The target is a polymerase beta nucleotidyltransferase domain-containing protein from Bacteroidales.

Target sequence: MNSILWDKYGLSVANGKRITDILSQFAEVREAILFGSRAKGNYKPGSDVDLAVKGPISKDVLSALLTAFEDSILPYFFDVVIYEHITNKALKEHIDRVGISIYKPFITFS

Starting binder, a nanobody numbered sequentially along its chain: EVQLLESGGGLVQAGDSLRLSCAASGRSLSDLRTGWFRQAPGKEREFVAAIKGKGGYTYYADSVKGRFTISRDNAKNTVYLQMNSLKPEDTAIYYCAAKYRYLNRDIYFEVEFQYWGQGTQVTVSS

Predicted complex (target, then binder):
């Protein structure tokens, strides 16, 4: 959890924790991957936080996650995609190439 | 089609206040993410302030925090920037910017803000 260098991506440690706290409220989210300008290191003040989430995430769960970010005190706009639903080849290749895993909770054995 | 029209710029002295307005048409602000950017001569356009969520959470560039306040009036479809304690360093063209709150997530996008006003000049003399 504390191994991520949030400031490398233009995010404070406190805001990084708030991001992962929001993600943890959704059991369907098995991993979250930062992509876009922040992952590439060419972000600017005001750049979006772009996340690809993995897991059995329905459109309703995605909508609730987006709303949680939008209605939070986090000082960023968020764009979130479900990785398994991506049909755009260029977007998927971008995420695969530059994406940084920022959240992957322990998987319980069952 | 979203159109944004800024107003309220002008020439003022250091320490003065100005209020900028951005009237939106074509789409309700409730469907948009909105903010203010500025560009000084010879510099890149920089982020100033944004407002988000139903609760109207705001955030600011460090250089204006504590002096500028962004707000919105959804009934008037207008976003405001109240600028207090103005400094010569605040001299710039100020742009209102917007993009859709919810985009089709299957489409590749690295699209910045989609809609921009023409800008309003703010000049702060010492």
């Amino acid at each position: 959890m504390n191994s991520i260098l949030w400031d490398k991506y233009g995010l404070s440690v406190a805001n990084g924790k708030r991001i992962t706290d929001i993600l943890s409220q959704f059991a369907e989210v098995r991993e979250a991957i930062l992509f876009g300008s922040r992952a590439k290191g060419n972000y600017k003040p005001g750049s979006d936080v772009d996340l690809a989430v993995k897991g059995p995430i329905s459109k309703d769960v995605l909508s609730a996650l987006l709303t949680a970010f939008e209605d939070s005190i986090l000082p960023y706009f968020f764009d979130v995609v479900i990785y398994e639903h991506i049909t755009n080849k260029a977007l998927k290749e971008h995420i695969d190439r530059v994406g940084i895993s920022i959240y992957k909770p322990f998987i319980t054995f069952s | 089609e979203v159109q944004l029209l800024e107003s309220g710029g002008g020439l003022v002295q250091a320490g003065d206040s100005l209020r900028l307005s951005c009237a939106a048409s074509g789409r309700s602000l409730s469907d948009l993410r909105t903010g203010w950017f500025r560009q000084a001569p010879g510099k890149e356009r920089e982020f100033v302030a944004a407002i988000k969520g139903k609760g109207g959470y705001t955030y600011y560039a460090d250089s204006v925090k504590g002096r500028f306040t962004i707000s919105r009036d959804n009934a008037k479809n207008t976003v405001y920037l109240q600028m207090n304690s103005l400094k010569p360093e605040d001299t710039a063209i100020y742009y209102c910017a917007a993009k859709y709150r919810y985009l089709n997530r299957d489409i590749y996008f690295e699209v910045e803000f989609q809609y921009w006003g023409q800008g309003t000049q703010v000049t702060v003399s010492s």

All structures and binding changes here come from computer predictions of each variant, not from measurements.

## Trial 1: Positions 55 and 107

Q: Would adopting Gly55→Arg + Ile107→Ser improve predicted binding over the starting design?

A: Yes, a large improvement, and this becomes the working design. In the binder's CDR2 loop, Gly55 had no lasting contact, whereas arginine lies against target Asp71 and hydrogen-bonds to it through its own backbone. In CDR3, Ile107 only grazed target Asn88, and serine grazes Asn88 and Leu91. A positive side chain plausibly suits the acidic Asp71, but the swaps arrive together, so neither can take the credit.

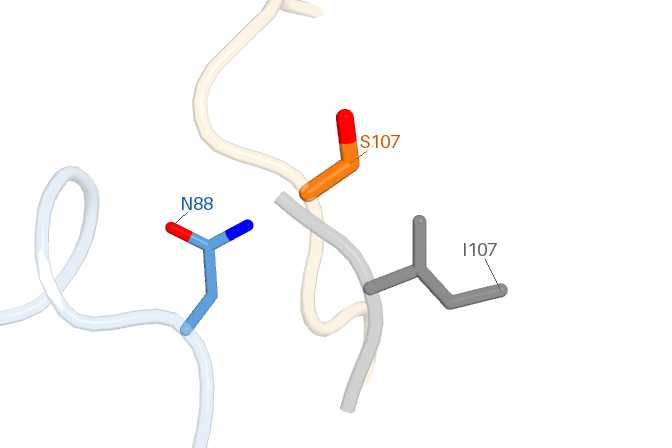
Ile107→Ser beside target Asn88, with the old side chain in gray, the new one in orange and the target in blue. Only one of the repeated predictions is pictured each time, with dashes for its possible hydrogen bonds; the discussion ignores those that don't recur across predictions.

## Trial 2: Position 51

Q: Would the Ile51→Trp variant be preferred over the working design?

A: No, the working design is predicted to bind far better. Both side chains at this CDR2 position merely brush target Phe77, while binder Arg55 loses its backbone hydrogen bond to target Asp71. The bulky tryptophan may disturb the loop, though the contacts don't explain so large a drop.

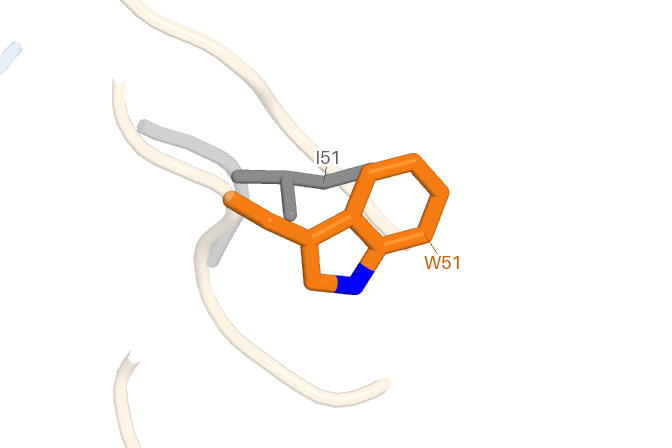
Ile51→Trp, with no target residue near enough to draw.

## Trial 3: Position 52

Q: What is the predicted consequence of Lys52→Leu?

A: A steep decline. The CDR2 lysine hydrogen-bonds to the backbone of target Phe69, Ser72 and Leu74, bonds to the Ser72 side chain, and rests against Phe77. With leucine, the binder cannot be placed reliably. Backbone oxygens near the end of a helix welcome a positive amino group, which leucine cannot supply.

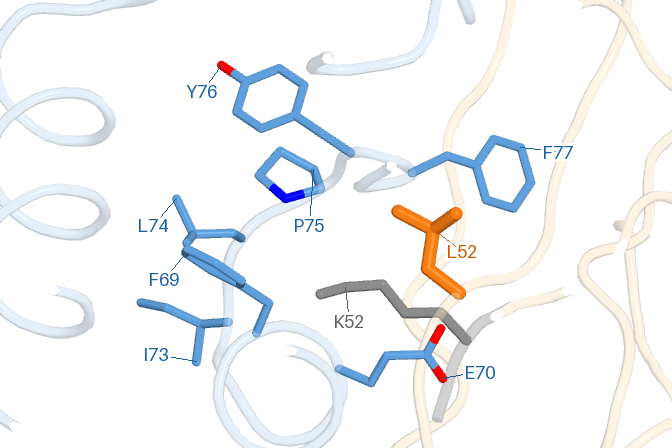
Lys52→Leu among target Phe69, Glu70, Leu74 and Phe77.

## Trial 4: Position 59

Q: Could Tyr59→Phe cost the binder some of its grip?

A: No, the predicted grip tightens, and the swap joins the working design. The CDR2 tyrosine lay against target Pro75 and Tyr76 and hydrogen-bonded to the backbone of Phe77. Phenylalanine drops the hydroxyl and that bond but nestles against all three residues. This largely nonpolar loop seems to value the ring more than the hydroxyl.

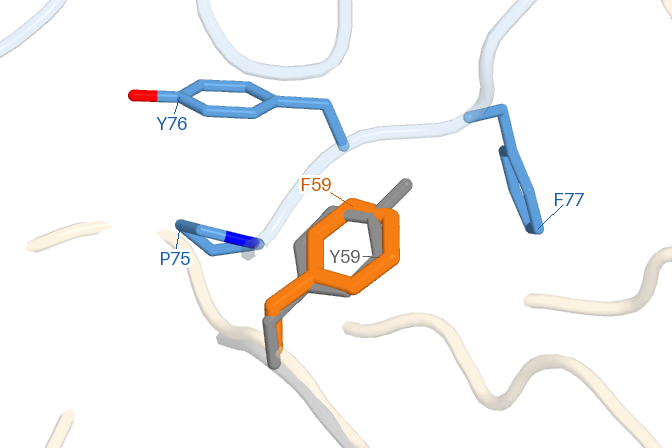
Tyr59→Phe beside target Pro75, Tyr76 and Phe77.

## Trial 5: Position 53

Q: Does Gly53→Val weaken or strengthen predicted binding?

A: It strengthens it, so valine is carried forward. In the working design, this CDR2 glycine only skimmed target Glu70 and Asp71. Valine leans on Glu70 and makes a backbone hydrogen bond to it. Having a side chain here probably adds contact and steadies a flexible turn.

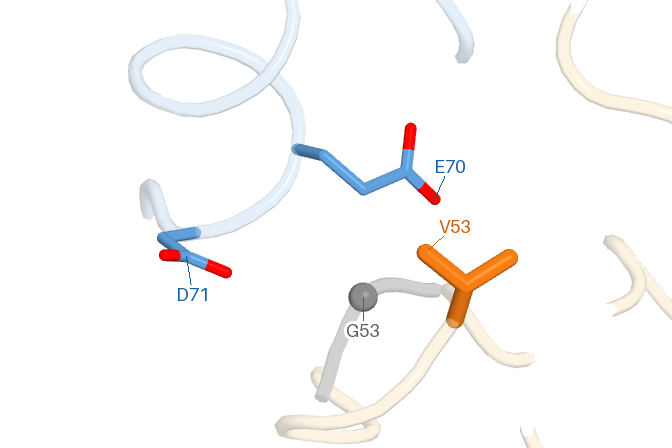
Gly53→Val next to target Glu70 and Asp71.

## Trial 6: Position 108

Q: Would switching to Tyr108→Met improve predicted binding?

A: No, it's a lateral move, and tyrosine stays. This CDR3 residue sits against Ala90 and His94 on a target helix, and methionine keeps only the His94 contact. The aromatic ring appears dispensable here.

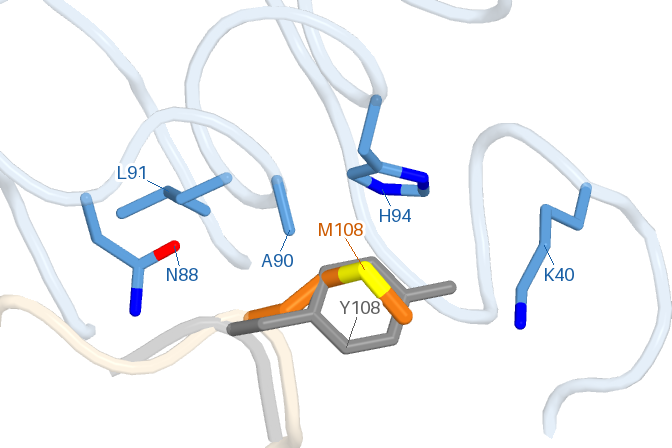
Tyr108→Met near target Ala90, Leu91 and His94.

## Trial 7: Position 55

Q: Would the Arg55→Asn variant be favored for engaging the target?

A: No, the working design has much better predicted binding. Arginine rests against target Asp71. Asparagine does too, and adds hydrogen bonds to the backbone of Asp71 and Ser72. However, binder Lys52 loses its packing with target Glu70 and Phe77, and binder Val53 loses its bond to Glu70. The new bonds seem a poor trade for those contacts and a positive charge near an acidic helix.

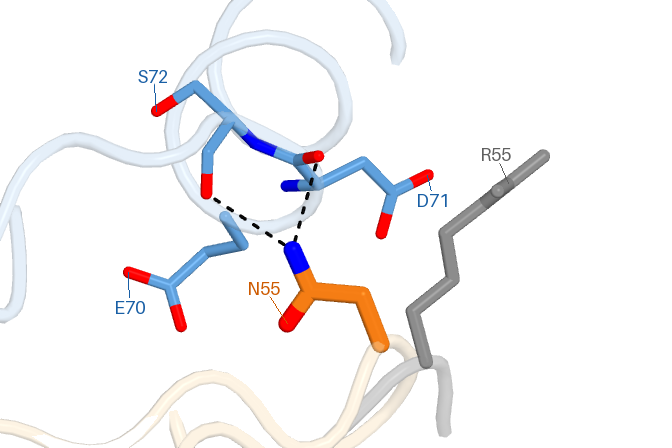
Arg55→Asn beside target Glu70, Asp71 and Ser72.

## Trial 8: Position 113

Q: Briefly, what does Phe113→Arg do to predicted binding?

A: It declines. This CDR3 phenylalanine lies against target Phe77, while arginine finds no lasting partner. The binder shifts, gaining contacts with target Leu66, Ile82 and His85 but giving up others at Leu62, Ser63 and Ser37. The pairing of aromatic rings probably helps hold it in position.

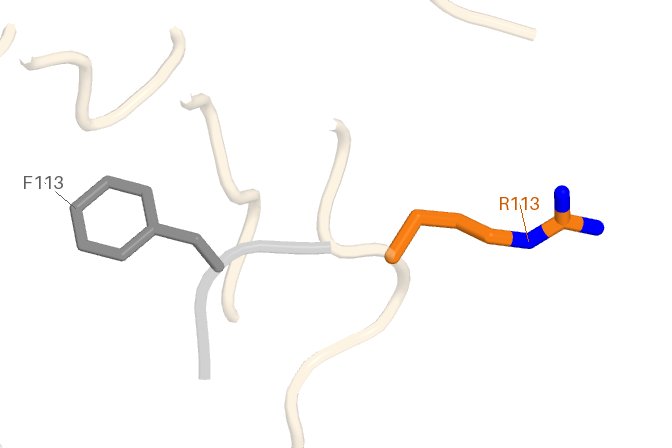
Phe113→Arg, with the old binder overlaid on the new pose and no target residue near enough to draw.

## Trial 9: Position 59

Q: Could Phe59→Leu loosen the binder's hold?

A: Yes, the predicted hold loosens sharply. Leucine still touches target Pro75, Tyr76 and Phe77, but in CDR3, Leu103, Val111 and Phe113 lose their respective contacts with target Leu62, Asp79 and Phe77. Being nonpolar is apparently not enough: a flat ring may seat the whole binder in a way that a branched chain cannot.

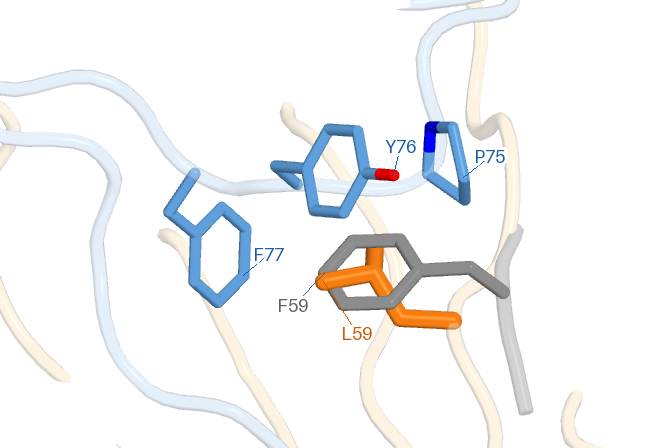
Phe59→Leu against target Pro75, Tyr76 and Phe77.

## Trial 10: Position 106

Q: Does Asp106→Gln weaken or strengthen predicted binding?

A: Neither; it holds steady, and aspartate remains. The CDR3 aspartate fits against the target loop from Ile86 to Asn88, hydrogen-bonding to Thr87 and Asn88. Glutamine loses the packing but still bonds to both and reaches the backbone of His85. A negative charge seems unnecessary here.

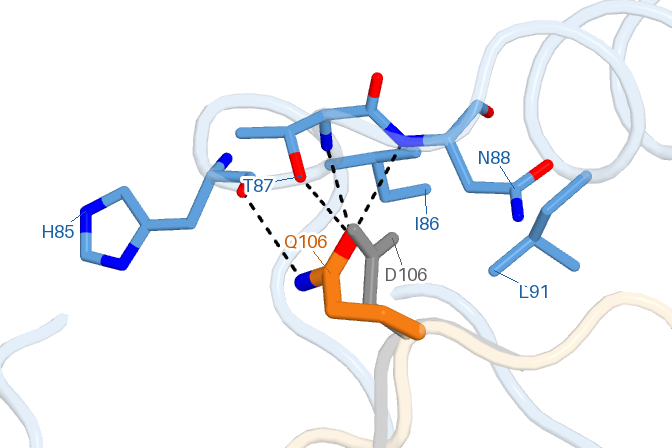
Asp106→Gln along target His85, Ile86, Thr87 and Asn88.

## Trial 11: Position 110

Q: Would taking up Glu110→Gln improve predicted binding?

A: No, it's about even, so glutamate stays. This CDR3 residue hydrogen-bonds to target Ser37 but sits near the like charge of target Asp50. Glutamine makes only glancing contact with target Ser37 and Asp48. Relief from repulsion may offset the lost bonds.

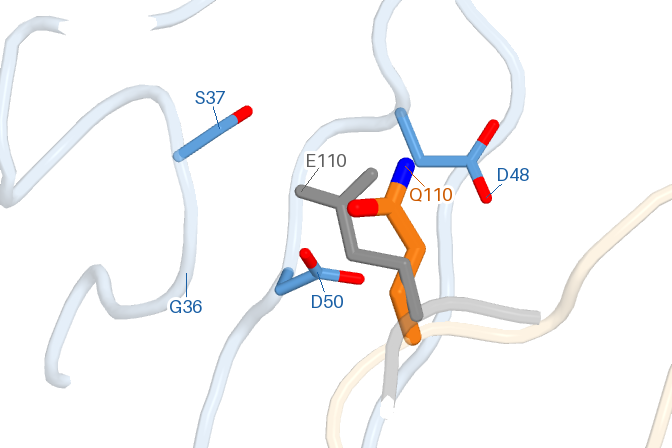
Glu110→Gln near target Ser37, Asp48 and Asp50.

## Trial 12: Position 113

Q: Would the Phe113→Ile variant be preferred over the working design?

A: No, the working design is expected to bind far better. Isoleucine fails to keep the contact with target Phe77, and the binder shifts, again losing CDR3 contacts at target Leu62, Ser63 and Ser37. A new salt bridge from binder Arg101 to target Asp79 does not rescue it. Isoleucine is hydrophobic but may lack the ring's reach and shape.

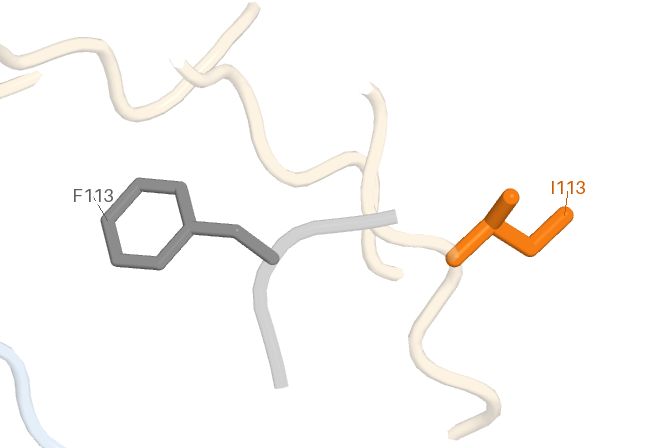
Phe113→Ile, with the old binder overlaid on the new pose and no target residue close enough to show.

## Trial 13: Position 33

Q: What is the predicted effect of Arg33→Pro?

A: Decline. The CDR1 arginine forms salt bridges with target Glu70 and Asp79, hydrogen-bonds to the backbone of Phe78 and lies against Phe77. Proline keeps only the Phe77 contact. Binder Arg105 picks up a salt bridge to Asp79, which may soften the loss of a charge so well placed between the acids.

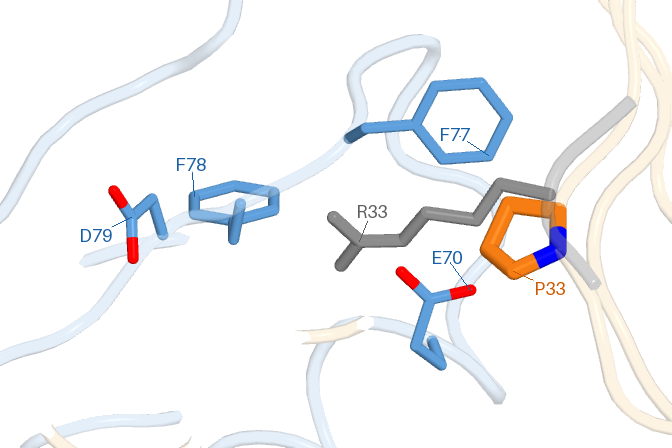
Arg33→Pro among target Glu70, Phe77, Phe78 and Asp79.

## Trial 14: Position 53

Q: Could Val53→Ala cost the binder some grip?

A: No, the predicted grip stays as before, and valine is retained. Alanine preserves both the packing and the backbone hydrogen bond with target Glu70. Since valine outdid glycine, even a methyl group seems enough for this job.

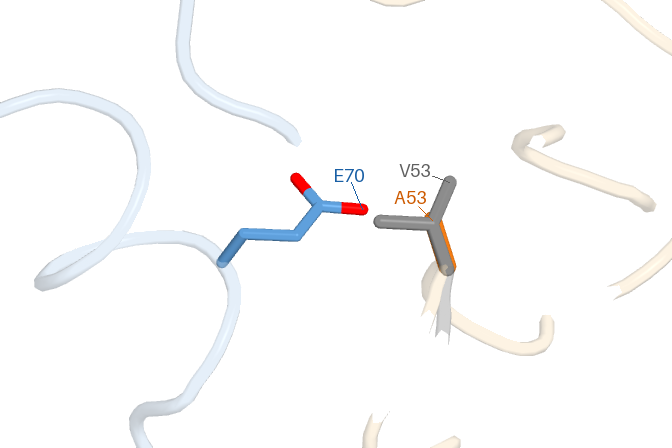
Val53→Ala beside target Glu70.

## Trial 15: Position 113

Q: Does Phe113→Asp weaken or strengthen predicted binding?

A: It weakens it. The contact with target Phe77 disappears, and aspartate finds no stable replacement. Binder Asn104 and Glu110 also let go of target Leu62 and Ser37, respectively. Positive, negative and aliphatic replacements all fall short, which points to the aromatic ring as the useful feature.

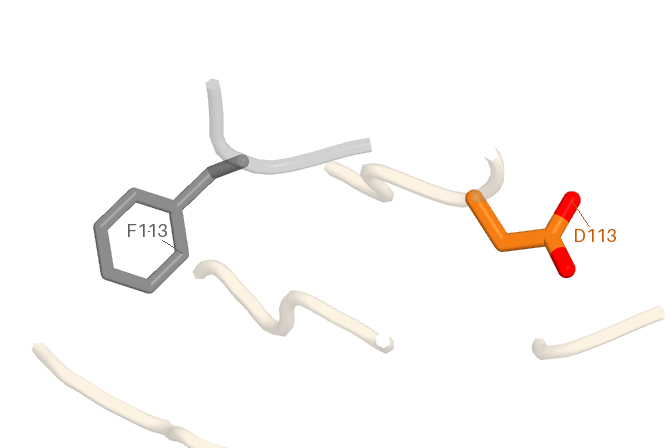
Phe113→Asp, with the old binder overlaid on the new pose and no target residue within drawing range.

## Trial 16: Position 106

Q: Would moving to Asp106→Glu improve predicted binding?

A: No, it's a sideways step, and aspartate stays. The longer glutamate gains a salt bridge to target Lys59 and touches His85, while holding Thr87 and Asn88 through its backbone instead of its side chain. Contacts with target Leu62 and Ser37 are lost elsewhere. This site seems to accept several polar arrangements equally well.

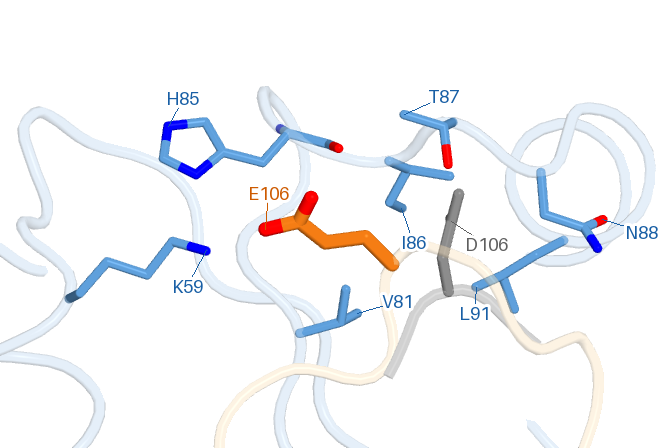
Asp106→Glu near target Lys59, His85, Thr87 and Asn88.

## Trial 17: Position 52

Q: Would the Lys52→Ile variant be favored over the working design?

A: No, the working design is predicted to bind much better. Lysine bonds to the backbone of target Phe69, Ser72 and Leu74 while lying against Glu70 and Phe77. Isoleucine, like leucine, yields no dependable model of the complex, probably because it leaves those backbone oxygens without a partner.

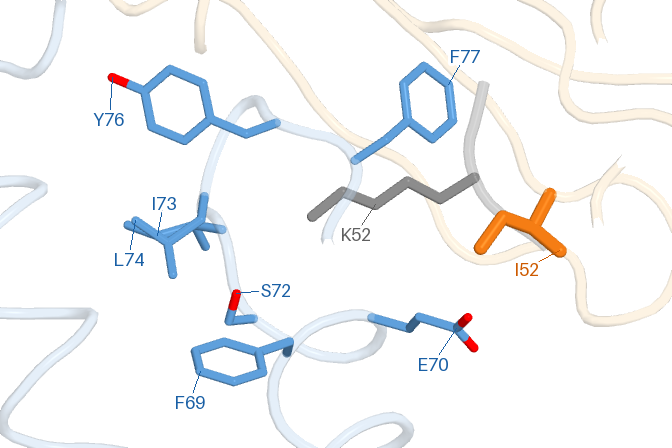
Lys52→Ile among target Phe69, Ser72, Leu74 and Phe77.

## Trial 18: Position 59

Q: In short, what is the predicted consequence of Phe59→Asn?

A: A severe decline. Phenylalanine covers target Pro75, Tyr76 and Phe77, but with asparagine the binder's position becomes uncertain. A small polar amide is presumably a poor match for this surface of rings.

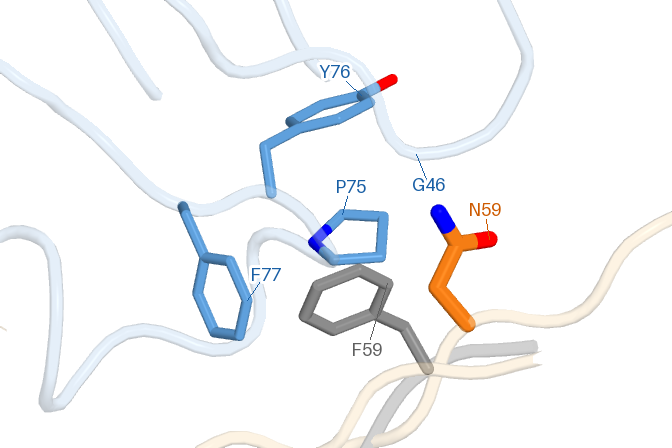
Phe59→Asn near target Pro75, Tyr76 and Phe77.

## Trial 19: Positions 52 and 106

Q: Could Lys52→Tyr + Asp106→Gly cost the binder some of its grip?

A: Yes, the predicted grip loosens greatly, and no trustworthy pose emerges. The swaps remove the lysine that bonds to target Phe69, Ser72 and Leu74 and the aspartate that engages Thr87 and Asn88. Earlier trials make the lysine's loss the likelier cause, but neither swap is tested alone.

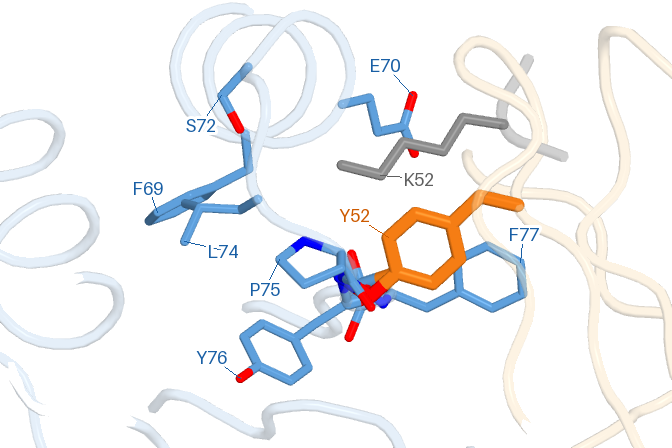
Lys52→Tyr among target Phe69, Ser72, Leu74 and Phe77.

## What this target wants

The best design carries Gly53→Val + Gly55→Arg + Tyr59→Phe + Ile107→Ser. It is predicted to bind far better than the start, with a confidently modelled interface.

Final sequence: EVQLLESGGGLVQAGDSLRLSCAASGRSLSDLRTGWFRQAPGKEREFVAAIKVKRGYTFYADSVKGRFTISRDNAKNTVYLQMNSLKPEDTAIYYCAAKYRYLNRDSYFEVEFQYWGQGTQVTVSS

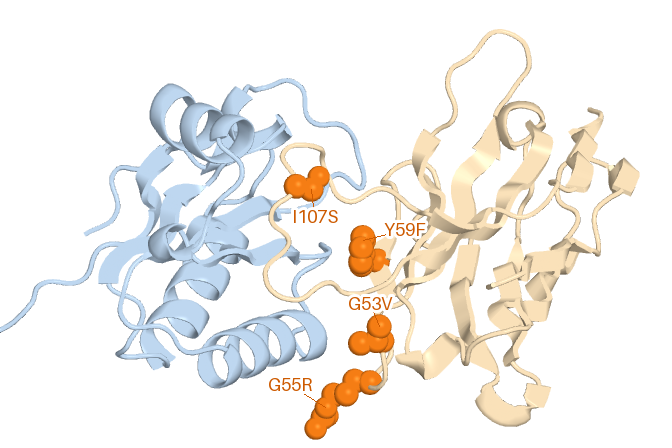
The whole final complex, with the target in pale blue, the binder in pale orange and the changed side chains as orange spheres.

The predictions favor a binder built around the target stretch from Phe69 to Asp79. They favor positive side chains there: binder Lys52 for the exposed backbone, Arg33 between target Glu70 and Asp79, and Arg55 beside target Asp71. They also favor phenylalanine at binder positions 59 and 113, against the target's Pro75 to Phe77 patch, and a small side chain such as valine or alanine at 53.

Binder positions 106, 108 and 110 tolerate the single swaps tried, without gain. The predictions argue against hydrophobic replacements for Lys52, nonaromatic residues at 59 or 113, tryptophan at 51, proline at 33 and asparagine at 55. They give little reward for new hydrogen bonds or salt bridges that come at the expense of existing contacts.